# Side-chain edits in a helical minibinder against a BRCT domain-containing protein

The binding site on this BRCT domain-containing protein mixes nonpolar side chains with carboxylates and backbone polar groups. A binder has to cover the nonpolar surface while compensating any polar group that it deprives of water. The structures and outcomes below are unverified predictions from a structural model, not measurements.

Target sequence: MATEKFVVYMNAHKEVNAFHITNIVENDVYLIGYCHAYARVLTLRHDRIIQEFDNIEDAKQYALNVPDDKFHLYDSLINSQKRELKKNPPCLSVTFCFSGFKAAAKEEMTQLAIDHNLRVVSDVSSKTDFLVICEKSKTVGPSKLAKAEKHGVKIIYEDAFFYMLETGEILQ

Starting minibinder, 75 residues: SEERRRRTREALERGERLLRKAEEEKDKKMKEIIAYLARPYMMAQAKLMDDPKDRARAARIIKRLEELLEELARQ

Here is the predicted structure of the unmutated complex.
């Protein structure tokens, strides 16, 4: 039950730093903690932590003299993560999920959304903005409808989807 | 043509209305949705505009929408 940690971390700009963090919270991806030296909370990816230490002095010394093989390993990892991010950018856009459409129609709508710098996902989550359902389809998945209601996701038909992309307006 | 001039006026009026709606909206997520839908619409319409003054107006609307989205991303 760690209340503090001393870590050597490589950031997205390939800078290697030593951090003393407290009030630690973590999940599978992130180690989150307060850093007094910077007077703010840091959010660190677990897979970018090069090594942990027992004190800040050892961490700082290691950060100044990172072995070449370690540097290259983490440099390569971060480059791979950046390539993946470019292919799958974070959700800074309006996100759509489609249900009940035949493959050809779904492909057309997906391409149209991509051409408009919008995002399409395969299932409904709390981060989905619209669930688009086929007005005349009997194959709309009850699970997606239930998830949309649970997460407060707006449910629209295909005509509203096309209208919104064509006009820039949200159809009521 | 006369049809293109009419479409240009309608597009600019709509773009300005959408920008105002995005600026006035209080809910962060709804502001994002309005701005993200308005931006590609205005970009597509700007490509069809003949008059440089109209294109400049469209570009100004697009820039303001992008600034709004950037501000929201920092919150």
């Amino acid at each position: 039950m760690a209340t503090e940690k001393f870590v050597v971390y490589m950031n997205a700009h390939k800078e290697v730093n030593a951090f003393h963090i407290t009030n630690i919270v973590e999940n599978d991806v992130y180690l989150i903690g307060y850093c007094h030296a910077y007077a703010r909370v840091l959010t660190l990816r677990h897979d970018r932590i090069i090594q942990e230490f027992d004190n800040i002095e050892d961490a700082k010394q290691y950060a100044l003299n990172v072995p070449d093989d370690k540097f290259h390993l983490y440099d390569s990892l971060i480059n791979s993560q950046k390539r993946e991010l470019k292919k799958n950018p974070p959700c800074l856009s309006v996100t759509f999920c489609f249900s009940g459409f035949k493959a050809a129609a779904k492909e057309e709508m997906t391409q149209l959304a991509i051409d408009h710098n919008l995002r399409v996902v395969s299932d409904v989550s709390s981060k989905t903005d619209f669930l688009v359902i086929c007005e005349k389809s009997k194959t709309v998945g009850p699970s997606k409808l239930a998830k949309a209601e649970k997460h407060g996701v707006k449910i629209i038909y295909e005509d509203a989807f096309f209208y919104m992309l064509e006009t820039g307006e949200i159809l009521q | 043509s006369e049809e293109r001039r009419r479409r240009t006026r309608e597009a600019l009026e709509r773009g300005e209305r959408l920008l105002r709606k995005a600026e006035e909206e209080k809910d962060k997520k709804m502001k994002e949705i309005i701005a993200y839908l308005a931006r590609p619409y205005m970009m597509a319409q700007a490509k069809l505009m003949d008059d440089p003054k109209d294109r400049a107006r469209a570009a100004r609307i697009i820039k303001r929408l992008e600034e709004l989205l950037e501000e929201l991303a920092r919150q």

Each step modifies the parent, meaning the best design so far. Edited positions always belong to the binder.

## 1. K29R

K29, on binder helix 2, forms a salt bridge with target D129. The K29R variant is predicted to bind far better and becomes the parent.

The pose shifts, and R29 keeps the salt bridge while adding a hydrogen bond to the backbone of target S93. Its broad guanidinium group probably serves both partners more easily than lysine's single amine can.

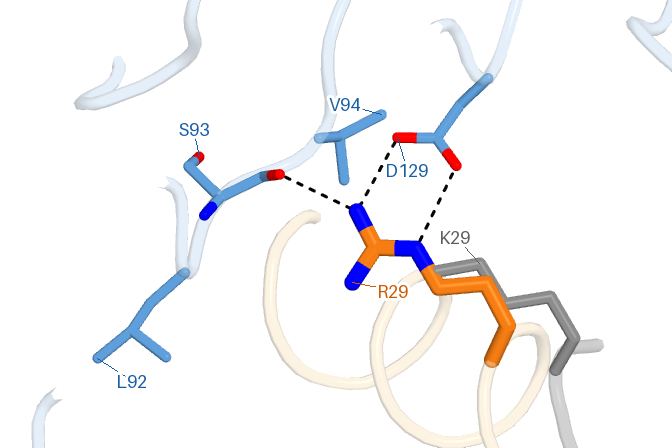
K29R near target L92, S93, V94 and D129, with the old side chain gray, the new one orange and target residues blue. Throughout, dashed lines are the polar contacts of just the one model drawn; a bond that most other predictions lack is treated as absent in the text.

## 2. P40M and K47A

On helix 2, P40 rests against target H116, while K47 has no lasting partner. Together the edits likely make a tighter binder, and both are carried forward.

In a shifted pose, M40 reaches target H116, L118 and L165. A47 sits against target G33, Y34 and V41, and its backbone hydrogen-bonds to target N23. Fuller nonpolar contact and removal of a helix-straining proline may both help, but neither edit is tested alone.

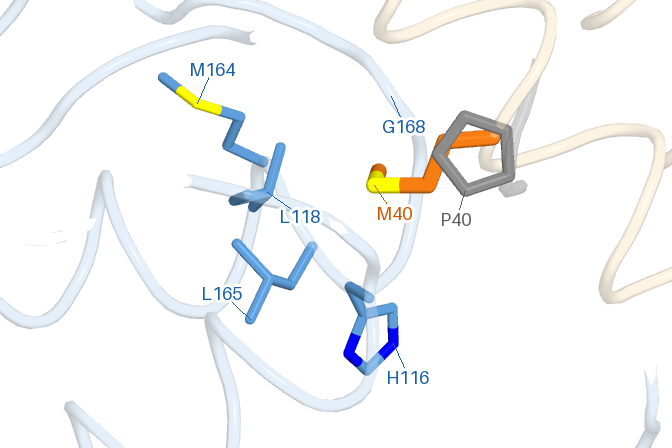
P40M near target H116, L118, M164, L165 and G168, with the old binder overlaid on the new pose.

## 3. R29N and L37V

R29 links target S93 and D129, and L37, on helix 2, nestles among target V94, M164, G168 and I170. This variant is probably a far worse binder and is dropped.

It cannot be placed reliably on the target. Both replacements are shorter and may fail to reach their partners.

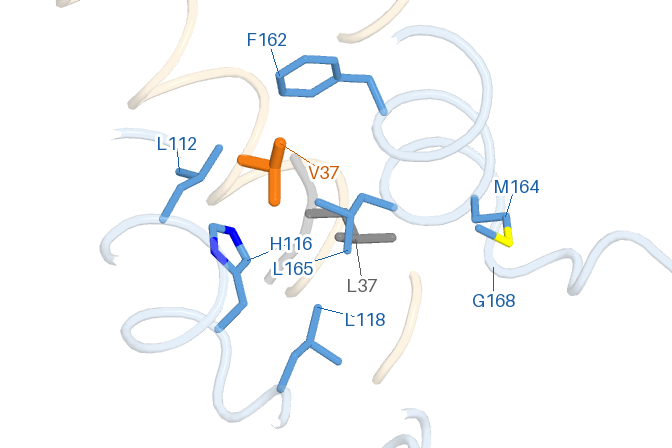
L37V near target L112, H116, L118, F162, M164, L165 and G168.

## 4. A73K

A73, on helix 3, only grazes target C91. Introducing A73K leaves predicted affinity about unchanged, and the parent stays.

K73 lies against target C91, while binder R55 loses contact with target N23 and V25. The added contact may be too peripheral to matter.

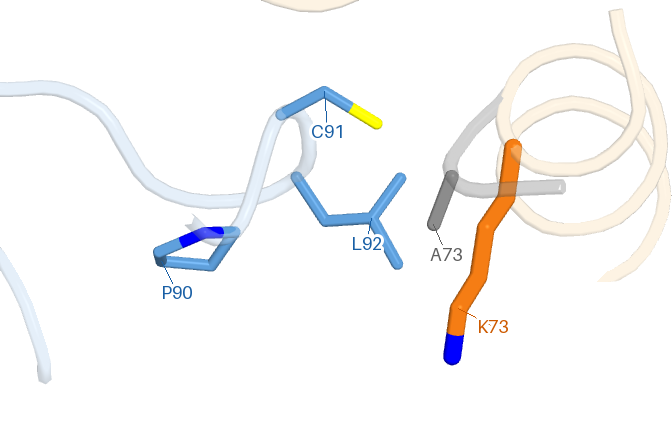
A73K beside target P90, C91 and L92.

## 5. R17W and L37Y

R17, on helix 1, pairs with target E169, and L37 occupies the nonpolar patch around target M164. Judged against the parent, the edits confer greatly diminished predicted binding and are discarded.

W17 touches target E169 but cannot balance its charge, and binder K21 also loses its salt bridge there. Y37 keeps target M164 and G168 but loses V94 and I170. Lost charge pairing and an ill-fitting ring are both plausible causes.

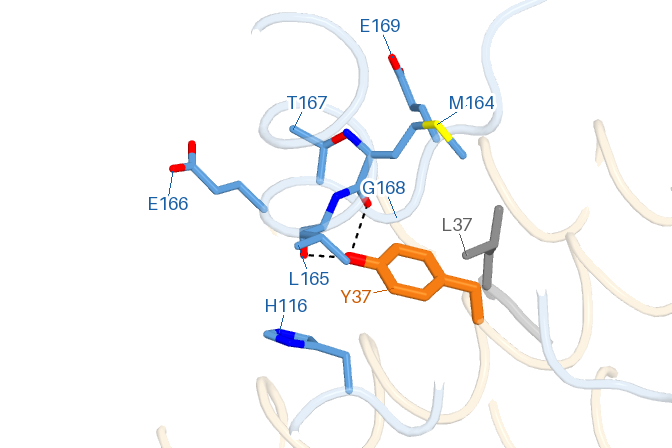
L37Y near target H116 and M164 through E169.

## 6. R9E and A44R

R9, on helix 1, makes no persistent target contact, and A44, on helix 2, brushes target V41. The variant is predicted to bind about as well as the parent, which is retained.

E9 remains unengaged. R44 contacts target I32, V41 and H116 and hydrogen-bonds to target T43, but binder M40 loses target L118 and L165. The gains and losses may cancel.

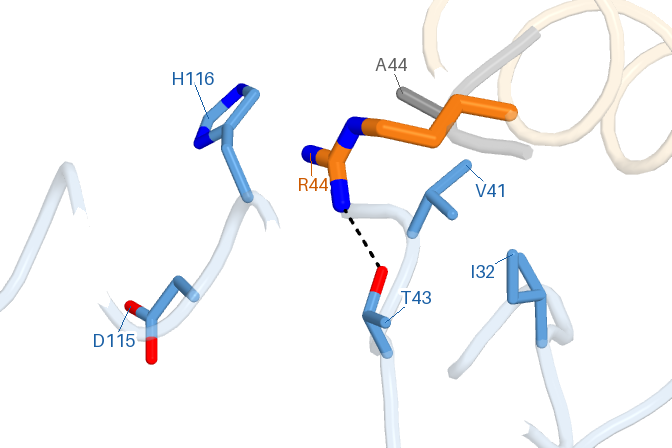
A44R among target I32, V41, T43, D115 and H116.

## 7. M49H and E66Q

M49, in a loop, lightly touches target N23, while E66, on helix 3, hydrogen-bonds to target N27. The pair likely makes a far looser binder and is not kept.

No dependable pose emerges. Glutamine can still hydrogen-bond, so the lost charge or an altered loop may matter, but the contacts do not settle this.

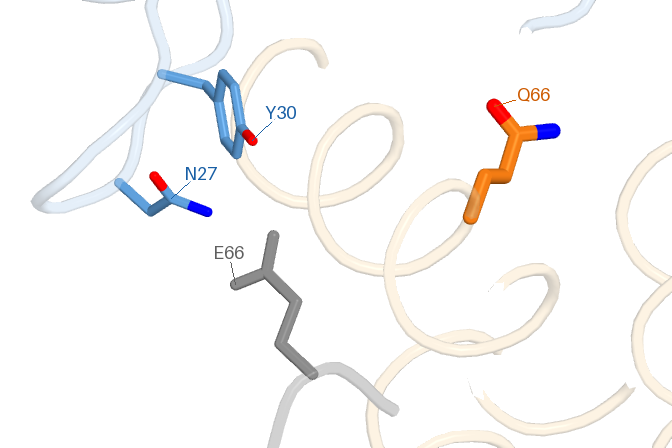
E66Q near target N27 and Y30, with the variant overlaid on the parent's pose.

## 8. L37M and A73E

L37 contacts target V94, M164, G168 and I170, and A73 skims target C91. This is probably a neutral change, so the parent stands.

M37 keeps the same partners, and E73 scarcely reaches target L92. Methionine, flexible and close to leucine in volume, appears to suit the same space.

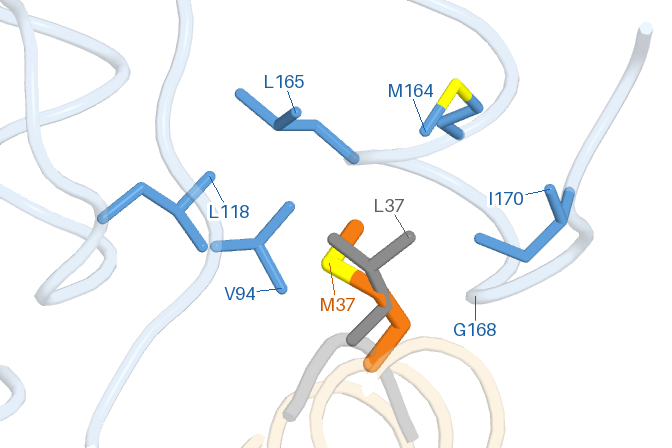
L37M among target V94, L118, M164, L165, G168 and I170.

## 9. Y41T

Y41, on helix 2, lies against target E166 and T167. Introducing Y41T has little effect on computed affinity, and the edit is not adopted.

T41 contacts target T167 and G168 and hydrogen-bonds to the T167 backbone. That bond may compensate for the lost ring.

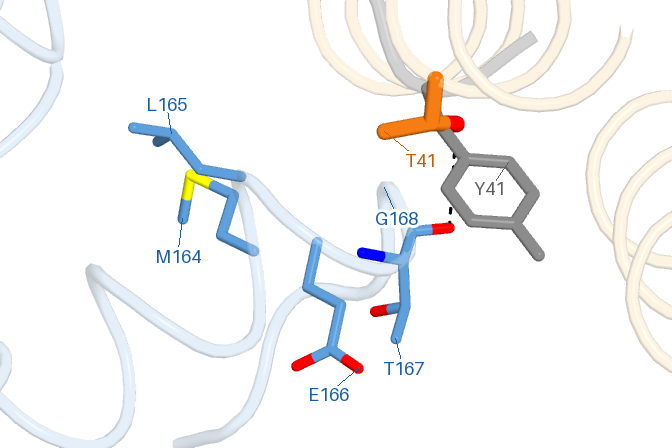
Y41T beside target M164 through G168.

## 10. R55M

R55, on helix 3, leans on target N23 and V25. Against the parent, R55M confers sharply diminished modelled binding and is set aside.

The variant has no trustworthy pose. Lost packing alone does not explain this, since the same contacts vanish harmlessly in steps 4 and 8. Arginine's charge or polarity may be what counts.

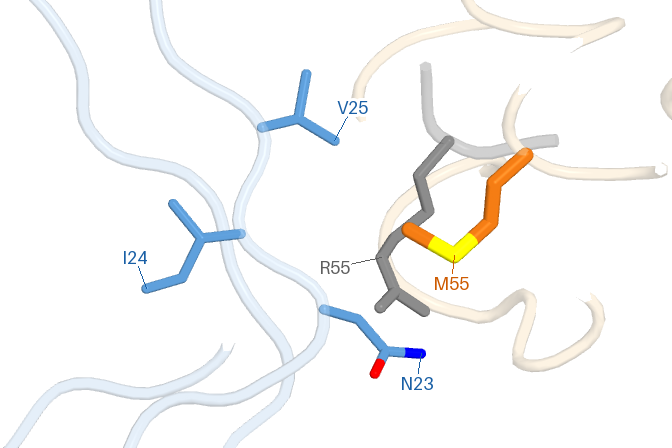
R55M near target N23, I24 and V25.

## 11. Y36N and M40D

Y36, on helix 2, covers target S93, V94 and L118 and hydrogen-bonds to the backbone of target N117. M40 contacts target H116, L118 and L165. The variant is predicted to bind worse, and the parent stays.

N36 keeps target V94 and bonds to the backbone of target L92, while D40 only grazes target H116 and N117. Both positions lose target L118, suggesting that short polar side chains cover this nonpolar surface poorly.

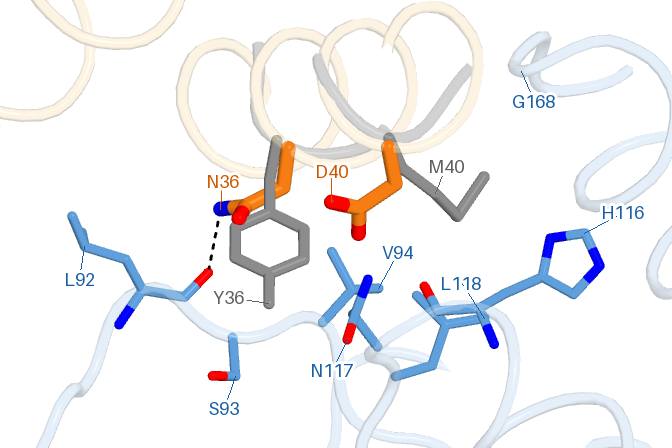
Y36N and M40D near target L92, S93, V94, H116, N117, L118 and G168.

## 12. R17G and D50H

R17 forms a salt bridge with target E169, and loop residue D50 brushes target N23. These edits likely loosen binding greatly and are dropped.

G17 has no stable partner, H50 still only brushes target N23, and the pose shifts, with binder M40 losing target L118 and L165. The missing salt bridge and glycine's low helix propensity are plausible causes, though D50H may contribute.

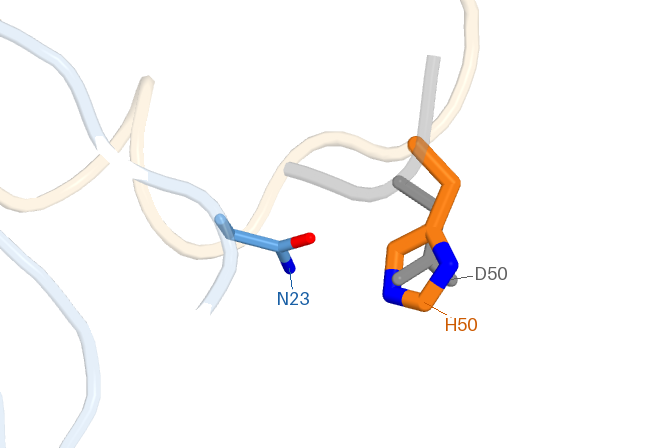
D50H beside target N23.

## 13. L18F and A46D

L18, on helix 1, sits against target G168 and E169, and A46, on helix 2, against target V25. The result is probably a far worse binder and is not kept.

Its placement on the target is uncertain. Phenylalanine may crowd the target loop, and aspartate would put a charge against a nonpolar valine.

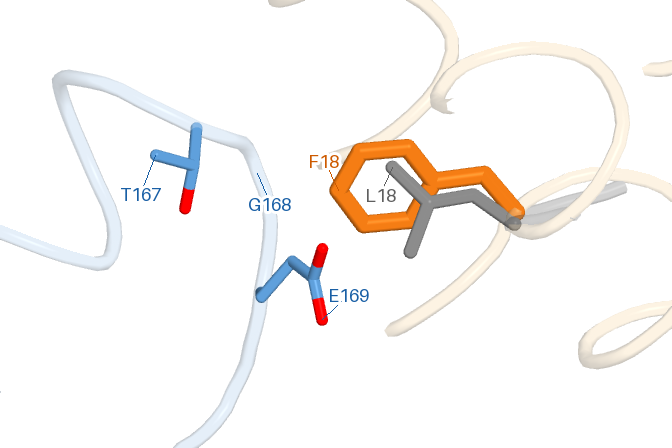
L18F near target T167, G168 and E169, with the variant overlaid on the parent's pose.

## 14. A46I and L69I

A46 contacts target V25, while L69, on helix 3, just reaches target C91. Introducing both edits increases predicted affinity, and this variant becomes the parent.

I46 stays against target V25, I69 has no consistent contact, and binder R55 loses target N23 and V25. Better burial of the valine by isoleucine is a reasonable explanation, but an effect of L69I cannot be excluded.

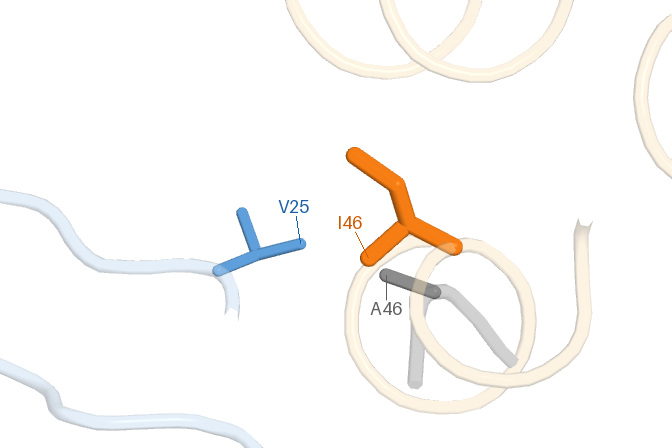
A46I beside target V25.

## 15. R29K and I33Y

R29 engages target S93 and D129, and I33, a helical turn away, contacts target V94, D129 and F130. Judged against the new parent, the pair confers much weaker predicted binding and is discarded.

K29 keeps the salt bridge but loses the backbone hydrogen bond. Y33 keeps target V94 but trades D129 and F130 for L118 and I170. Step 1 suggests that lysine is costly here, and the larger ring may add to the penalty.

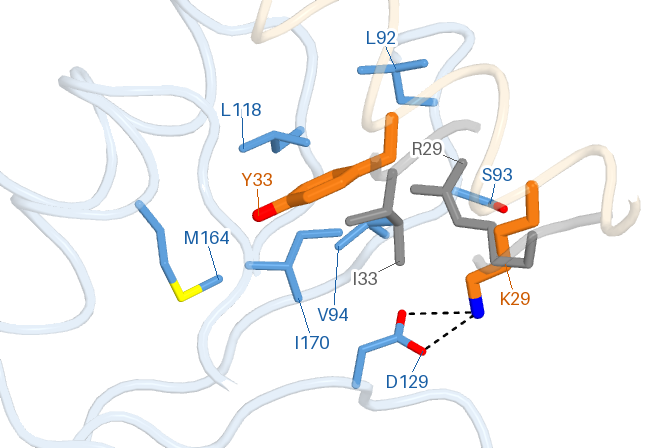
I33Y and R29K near target L92, S93, V94, L118, D129, M164 and I170.

## 16. E32R and A44R

On helix 2, E32 makes marginal contact with target C91, as A44 does with target V41. The variant is predicted to bind worse, and the parent is retained.

R32 pairs with target D129 and bonds to the backbone of target S93, while binder R29 exchanges its own S93 bond for the backbones of target S126 and T128. R44 hydrogen-bonds to target V41, T43, D115 and H116. Since A44R is tolerated in step 6, competition between binder R32 and R29 is a plausible cause, although the parents differ.

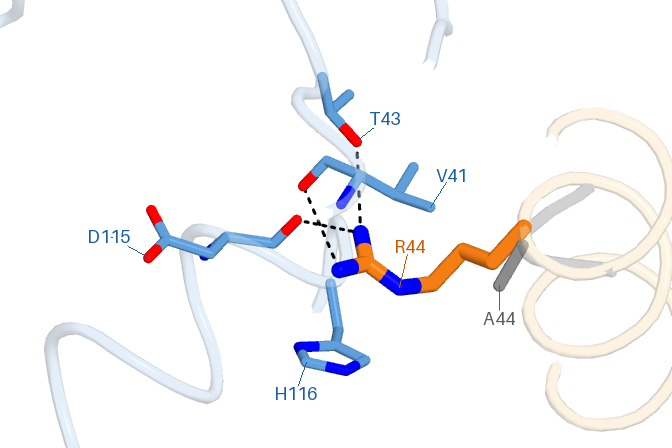
A44R among target V41, T43, D115 and H116.

## What the predictions favor

The best design overall carries K29R, P40M, A46I, K47A and L69I, and is predicted to bind far better than the start.

Final sequence: SEERRRRTREALERGERLLRKAEEEKDKRMKEIIAYLARMYMMAQIALMDDPKDRARAARIIKRLEELIEELARQ

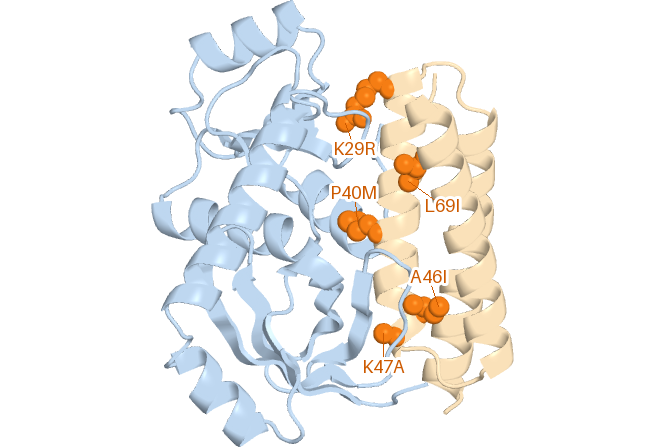
The whole final complex, with the target pale blue, the binder pale orange and side chains that differ from the start as orange spheres.

Binder helix 2 carries most of the modelled interface. The clearest preference is for arginine at 29, joining target D129 to the S93 backbone. The predictions also favor nonpolar coverage from I33, Y36, leucine or methionine at 37, M40, I46 and a small A47, although this evidence comes from paired edits. Position 41 accepts tyrosine or threonine.

On binder helix 1, the favored arrangement surrounds target E169 with positive R14, R17 and K21, with L18 alongside. On helix 3, R55 is worth keeping despite its unclear role, as is, more tentatively, E66.

The predictions argue against variants that remove the charge at binder position 17, place aspartate at 40 or 46, put aromatic rings at 18, 33 or 37, or add a competing arginine at 32. Extra contacts appear to bring little when they displace existing ones.